# A minibinder against a tetracycline repressor-like protein

The target was a tetracycline repressor-like C-terminal domain-containing protein from Alphaproteobacteria, possibly just one domain of it.

Target sequence: MLTETRGRRLVLSELAARIGISQSYAHRFFATKADLVRELAARWFKQIETESAKIAALDLSAGDRLERWVLTLLSLKRDRYDADPEVFDAYLELAADHMDIVANHAAKLTRDLTAILSDIVPPGDLETTVAIVEDATMLFRVPFNISRFRHRATNTRAKAVVQLLLAGVAAQPAIEEPSPSRAG

Starting minibinder, 66 residues: MDIEDFLMKIANRFPDNPETRRLKRLIRRSGKIEDELRENPDDDELFDELEETYSRILDIIDRLEA

Backbone model:
Amino acid sequence: MLTETRGRRLVLSELAARIGISQSYAHRFFATKADLVRELAARWFKQIETESAKIAALDLSAGDRLERWVLTLLSLKRDRYDADPEVFDAYLELAADHMDIVANHAAKLTRDLTAILSDIVPPGDLETTVAIVEDATMLFRVPFNISRFRHRATNTRAKAVVQLLLAGVAAQPAIEEPSPSRAG
Amino acid sequence: MDIEDFLMKIANRFPDNPETRRLKRLIRRSGKIEDELRENPDDDELFDELEETYSRILDIIDRLEA
Repeated sequence: MLTETRGRRLVLSELAARIGISQSYAHRFFATKADLVRELAARWFKQIETESAKIAALDLSAGDRLERWVLTLLSLKRDRYDADPEVFDAYLELAADHMDIVANHAAKLTRDLTAILSDIVPPGDLETTVAIVEDATMLFRVPFNISRFRHRATNTRAKAVVQLLLAGVAAQPAIEEPSPSRAG
Repeated sequence: MDIEDFLMKIANRFPDNPETRRLKRLIRRSGKIEDELRENPDDDELFDELEETYSRILDIIDRLEA
């Protein structure tokens, strides 16, 4: 019986022994399918990750980079949905079953957002501000929302949210936290 | 999610042409090999065939997306 545990290899070893097959054959079957899933996810995420890193590295103000980062990535995801909603939704289902792959992808995007915000947010406030910006833009960044709330996950709304966030960051003189009321 | 079902959803987004039809045949073949492996889990030749079939599937997807 294959169950989720710490050290999945130990559980697989016990299962293989119980049903009388070698652990190497059981491991190979699982690894073959996992490799395929990893290759499909890499292809799906690559365009988004490439654009994210490119935008974060542009020689532009942090405000301009943040706006481009949110709007361009939203447009890419909306274009993917418009081109093929069934494939878009299939990748959502795949992601739900492979959260380690999704977490690695999300970490790359958070790295790029952090790089953008580091130019206008003091180091002591940076982690909190990144979290606030991620939460405030979630409707426009998380693929589930783009699929399920398409009429709300629009470029017009995303731009408005980004502009309010930037205005809030610029208006924080003494606290140096971009939106303390949003964090609290 | 069943990998065969997922791959078929990907294949269905491509226009109906000879290469897309070959892709769908390979996807169905991969499902049959997987079923045979459940009956014969020690069969190295079936594992080799499954890996090759997945590699061919990915190659065709790459060409169709180009």

The site on the target was mostly helical. Leu36 and Leu40 formed its hydrophobic middle, adjoining a patch of Val87, Ala90, Tyr91 and Leu94. Tyr25, Arg28, Phe29, Thr32 and Lys33 offered a mixed aromatic and polar surface, and Glu39 and Arg43 made a charged edge.

All structures and outcomes here were computed, not measured by experiment. Each design was made from, and compared with, the best one so far, called the reference.

## Helix 1 and its neighbours

With the starting design as the baseline, F6Y and I10M in helix 1 lowered predicted affinity. Binder Phe6 had packed against target Leu40, Ala90, Tyr91 and Leu94. Tyrosine gained Val87 and a hydrogen bond to Tyr91 but lost Ala90 and Leu94, while binder Met10 only grazed the target. A hydroxyl may be costly in this hydrophobic patch, though either mutation could have been responsible.

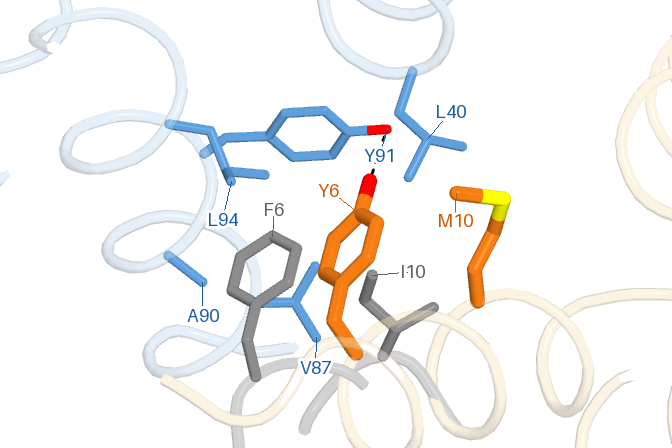
F6Y and I10M, with old side chains in gray, new ones in orange, and target Leu40, Val87, Ala90, Tyr91 and Leu94 in blue. Only one of the repeated predictions is pictured each time, with dashes for its possible hydrogen bonds; only those that persist from model to model count as bonds in the text.

Versus the reference, the design with I3L and F47Y was predicted to be the weaker binder. Binder Leu3 kept the isoleucine's contacts with target Lys33 and Leu36. In helix 3, binder Phe47 had rested on target Tyr25, Arg28 and Phe29, whereas tyrosine only brushed Arg28. That lost packing may have contributed.

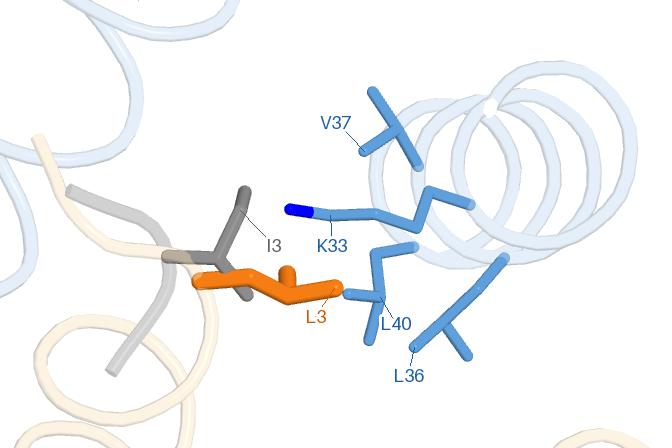
I3L beside target Lys33, Leu36, Val37 and Leu40.

With I10L, the modelled association with the target improved. Binder Ile10 had leaned on target Tyr91; leucine lightly touched Leu40, Val87 and Tyr91, and binder Met1 gained contact with target Ala90. Moving the side-chain branch away from the backbone may have let the helix settle better. This design became the reference.

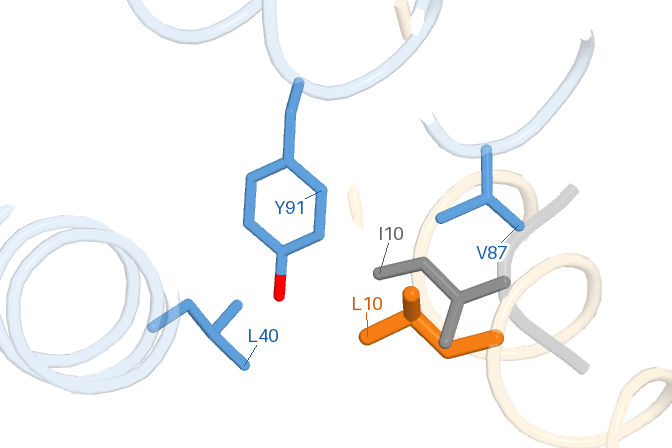
I10L beside target Leu40, Val87 and Tyr91.

Next came I3L alone, and predicted affinity worsened. Both side chains met target Lys33 and Leu36, and binder Leu58 even gained a backbone hydrogen bond to target Arg43, so the contacts did not explain the loss. The binder kept Ile3.

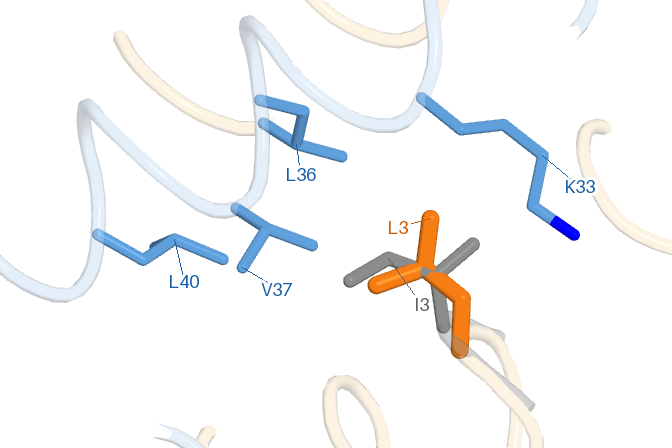
I3L among target Lys33, Leu36, Val37 and Leu40.

The design with L10I and E51D looked, in prediction, like a far worse binder than the reference. It could not be placed reliably on the target, so its contacts were unknown. L10I undid the earlier gain, while E51D shortened a helix 3 side chain that had hydrogen-bonded to target Thr32. The size of the drop suggested that aspartate added to the damage, though it was not tested alone.

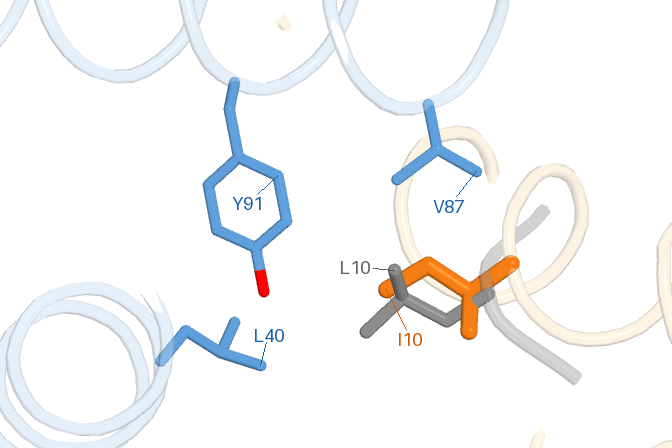
L10I beside target Leu40, Val87 and Tyr91.

## The surface around target Arg28 and Lys33

Relative to the reference, E34L sharply lowered predicted affinity. Binder Glu34, in helix 2, had formed a salt bridge with target Lys33, and the mutant gave no dependable binding geometry. A branched hydrocarbon may be a poor substitute for a flexible, charged side chain at this polar spot.

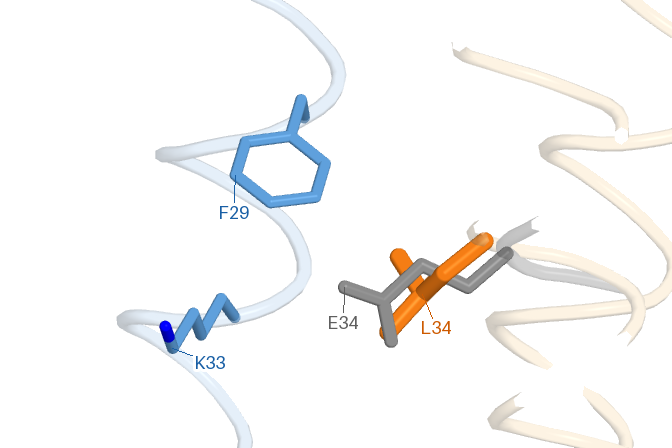
E34L beside target Phe29 and Lys33.

Versus the reference, the E51K design was expected to be the stronger binder. Lysine packed against target Thr32, where glutamate had made a hydrogen bond, and binder Asp48 lost its salt bridge to target Arg28. Lysine's long carbon stem may suit the threonine methyl group, but the contacts did not fully explain the gain. E51K joined I10L in the reference.

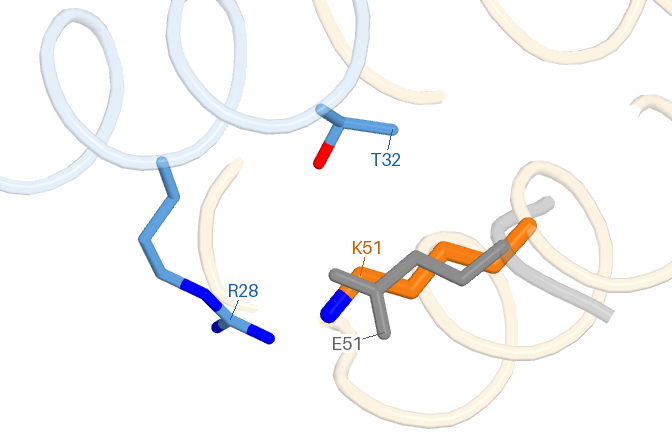
E51K beside target Arg28 and Thr32.

## The binder's N-terminus

With M1R and F6Y, the modelled association deteriorated greatly. Binder Met1 had lain against target Glu93 and made a backbone hydrogen bond to Asp97; arginine gave up both and only skimmed Lys33. Binder Tyr6 traded target Ala90 for Val87, which binder Leu10 no longer packed against. New contacts from binder Ile3 and Leu37 evidently did not compensate, and neither mutation could be blamed alone.

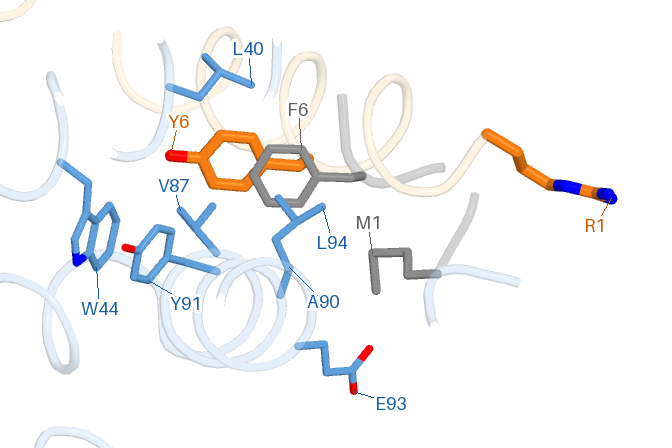
F6Y and M1R with target residues including Leu40, Val87, Ala90, Tyr91, Glu93 and Leu94.

For M1Y with K51N, predicted affinity worsened severely. No trustworthy complex emerged to show what replaced binder Met1's contacts with target Glu93 and Asp97, or binder Lys51's with target Thr32. A rigid ring at the terminus, a shorter side chain in helix 3, or both could have spoiled the fit.

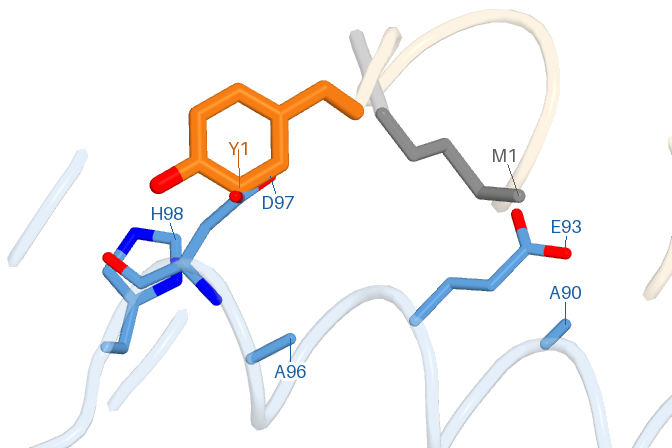
M1Y, laid onto the earlier design's pose, near target Ala90, Glu93, Ala96, Asp97 and His98.

## Around target Leu40 and Arg43

The L58E design looked like a much worse binder than the reference when modelled. Binder Leu58, in helix 3, had nestled among target Leu36, Glu39, Leu40 and Arg43, and the mutant had no well-defined placement. Glutamate would probably bury a charge against the leucines, close to the like charge of target Glu39.

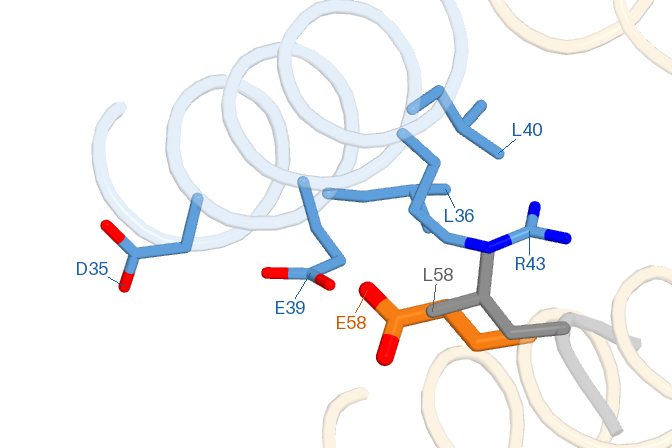
L58E among target Asp35, Leu36, Glu39, Leu40 and Arg43.

Against the same reference, D62Y greatly lowered predicted affinity. Binder Asp62, further along helix 3, had formed a salt bridge with target Arg43. Tyrosine still touched that arginine and hydrogen-bonded to target Glu39, but the charge pair was gone, as was binder Leu58's packing on the arginine. The charge pair seemed worth more than the ring's new contacts.

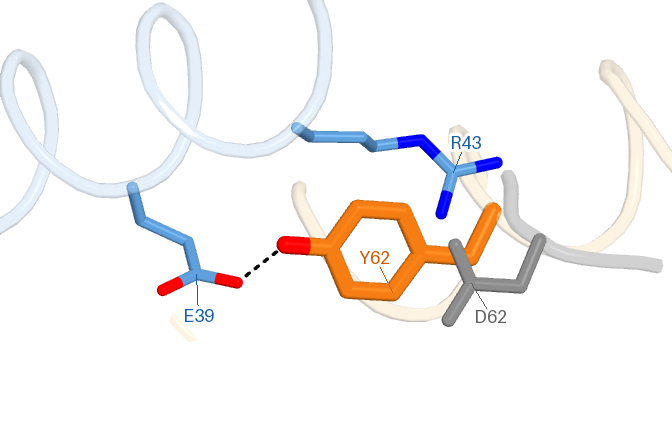
D62Y beside target Glu39 and Arg43.

The design with L7Y and E34W was predicted to bind far more weakly than the reference. Binder Leu7 had contacted target Leu40, while binder Glu34 had engaged target Phe29 and Lys33. With both replaced by bulky rings, the binding geometry became uncertain. Crowding was plausible, but the two effects could not be separated.

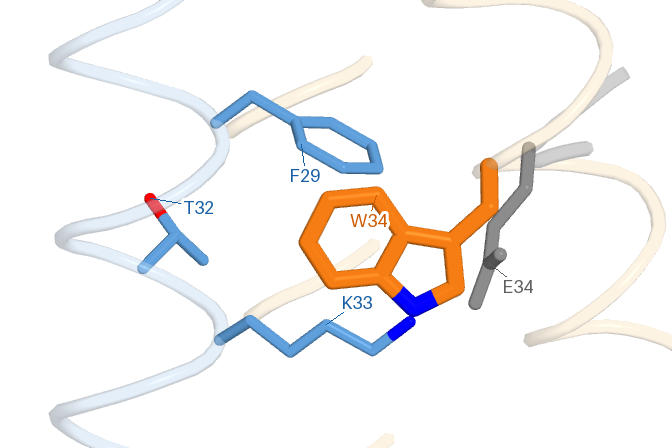
E34W beside target Phe29, Thr32 and Lys33.

## The patch around target Val87

With K9I and R13S in helix 1, the computed association improved. Binder Lys9 had hardly reached target Val87 and Ala90, whereas isoleucine packed against both and against Glu86. Binder Ser13 kept only a trace of the arginine's contact with target Asp84 and Val87. Better hydrophobic cover was a plausible cause, though neither mutation was isolated. Both entered the reference.

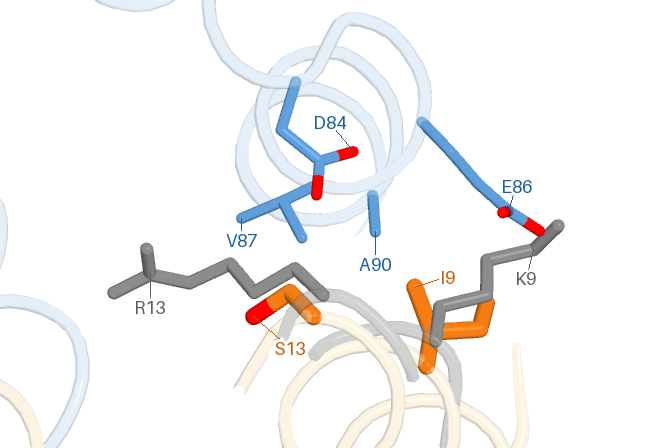
K9I and R13S beside target Asp84, Glu86, Val87 and Ala90.

L10M followed, and predicted affinity worsened. Binder Leu10 had sat against target Val87, while methionine met Tyr91 instead, as the original isoleucine had. Leucine's shape, and perhaps its reach toward target Val87, seemed to matter beyond hydrophobicity alone.

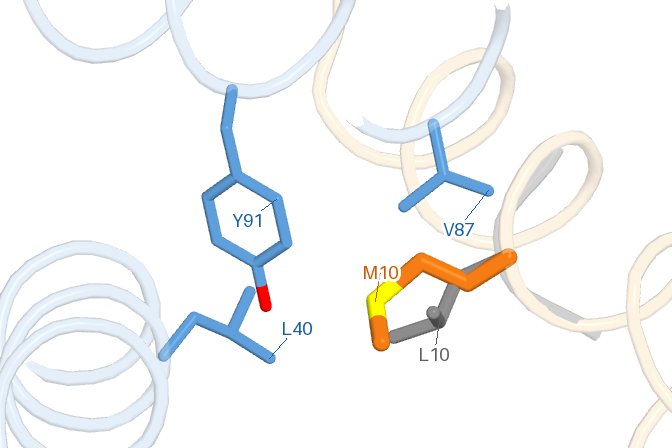
L10M beside target Leu40, Val87 and Tyr91.

## The face from target Tyr25 to Val37

The Y54Q design looked, in prediction, like a worse binder than the reference. Binder Tyr54, in helix 3, had spanned target Thr32 and Leu36, and glutamine kept only Leu36. The broad ring probably covered this stretch better, even though the mutant gained a backbone hydrogen bond from binder Leu58 to target Arg43.

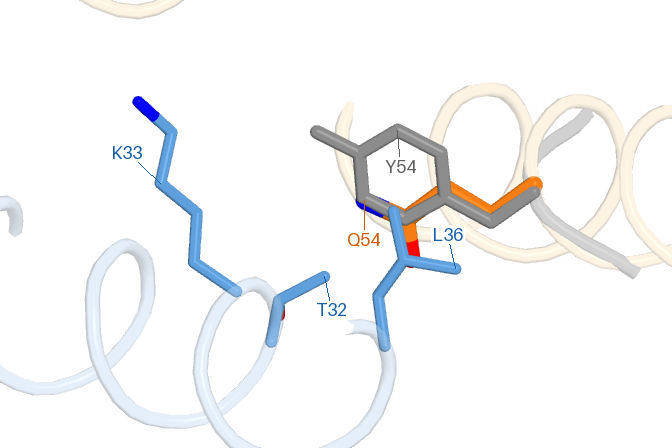
Y54Q beside target Thr32, Lys33 and Leu36.

With the reference as the baseline, F47W raised predicted affinity. Binder Trp47 met the same target residues as phenylalanine had: Tyr25, Arg28 and Phe29. Its larger ring system may have covered the two aromatics and the arginine stem more fully. F47W was carried into the reference.

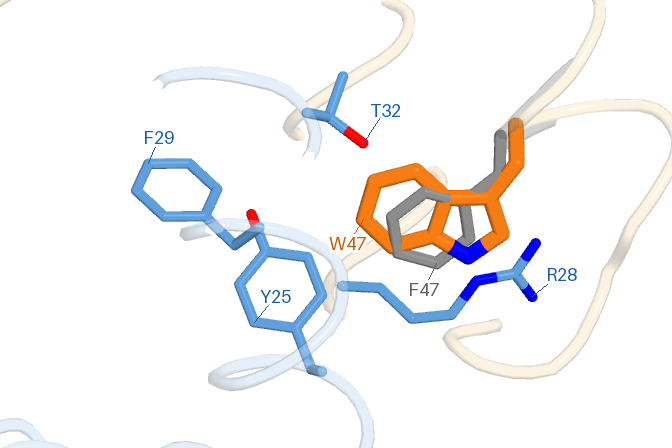
F47W among target Tyr25, Arg28, Phe29 and Thr32.

Versus the reference, the design with I3M and E34K was predicted to bind about equally well. Binder Met3 kept target Lys33 and Leu36 and added Val37. Binder Lys34 still lay against target Phe29 but lost the salt bridge to Lys33. That bridge therefore seemed dispensable here, although a gain from one mutation could have masked a loss from the other. Neither was kept.

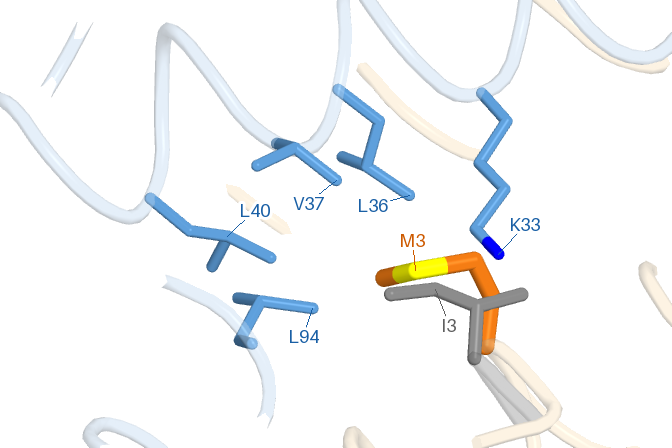
I3M among target Lys33, Leu36, Val37, Leu40 and Leu94.

With W47E, the modelled association deteriorated sharply. Glutamate made no lasting contact where tryptophan had covered target Tyr25, Arg28 and Phe29, and binder Asp62 also lost its packing on target Arg43. Despite its arginine, this patch appeared to favor a broad aromatic surface over an opposite charge.

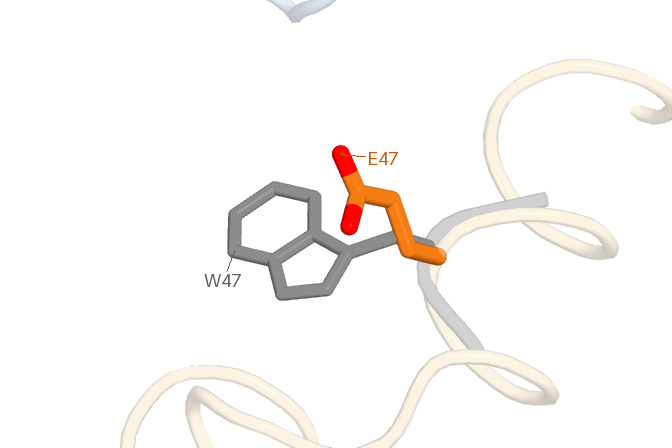
W47E, with the old binder laid onto the new pose and no target residue near enough to draw.

## The whole interface

The best design carried K9I, I10L, R13S, F47W and E51K. It was predicted to bind far better than the starting design, with a confidently modelled interface.

Final sequence: MDIEDFLMILANSFPDNPETRRLKRLIRRSGKIEDELRENPDDDELWDELKETYSRILDIIDRLEA

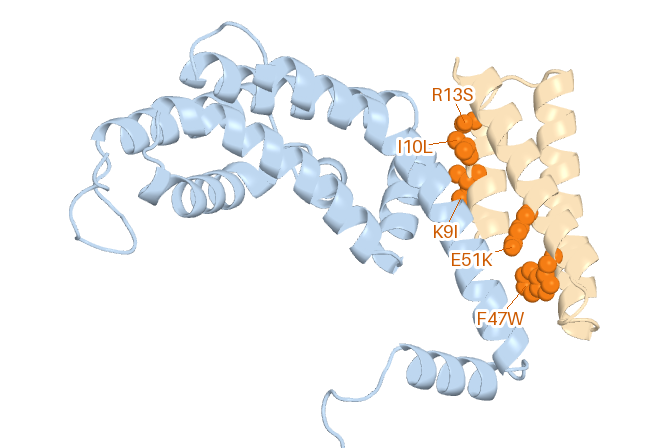
The final complex, with the target pale blue, the binder pale orange and side chains that differ from the start as orange spheres.

The predictions favored a hydrophobic face on binder helix 1: Ile3 against target Lys33 and Leu36, Phe6 and Leu7 against target Leu40, and Ile9 and Leu10 against target Val87. Ile9 was assessed only together with Ser13. Shape counted, since isoleucine beat leucine at binder position 3, while leucine beat both isoleucine and methionine at position 10.

On binder helix 3, they favored a large aromatic at position 47 over target Tyr25, Arg28 and Phe29, lysine at 51 and tyrosine at 54 over target Thr32, leucine at 58 against the target's central leucines, and aspartate at 62 paired with target Arg43. In helix 2, binder position 34 fared best with a flexible, charged side chain.

The clearest changes to avoid, by these predictions, were an acid at binder position 47 or 58, leucine at 34, and tyrosine at 62. Designs that replaced binder Met1, put tyrosine at 6, 7 or 47, or shortened residue 51 also fared worse, though each carried a second mutation.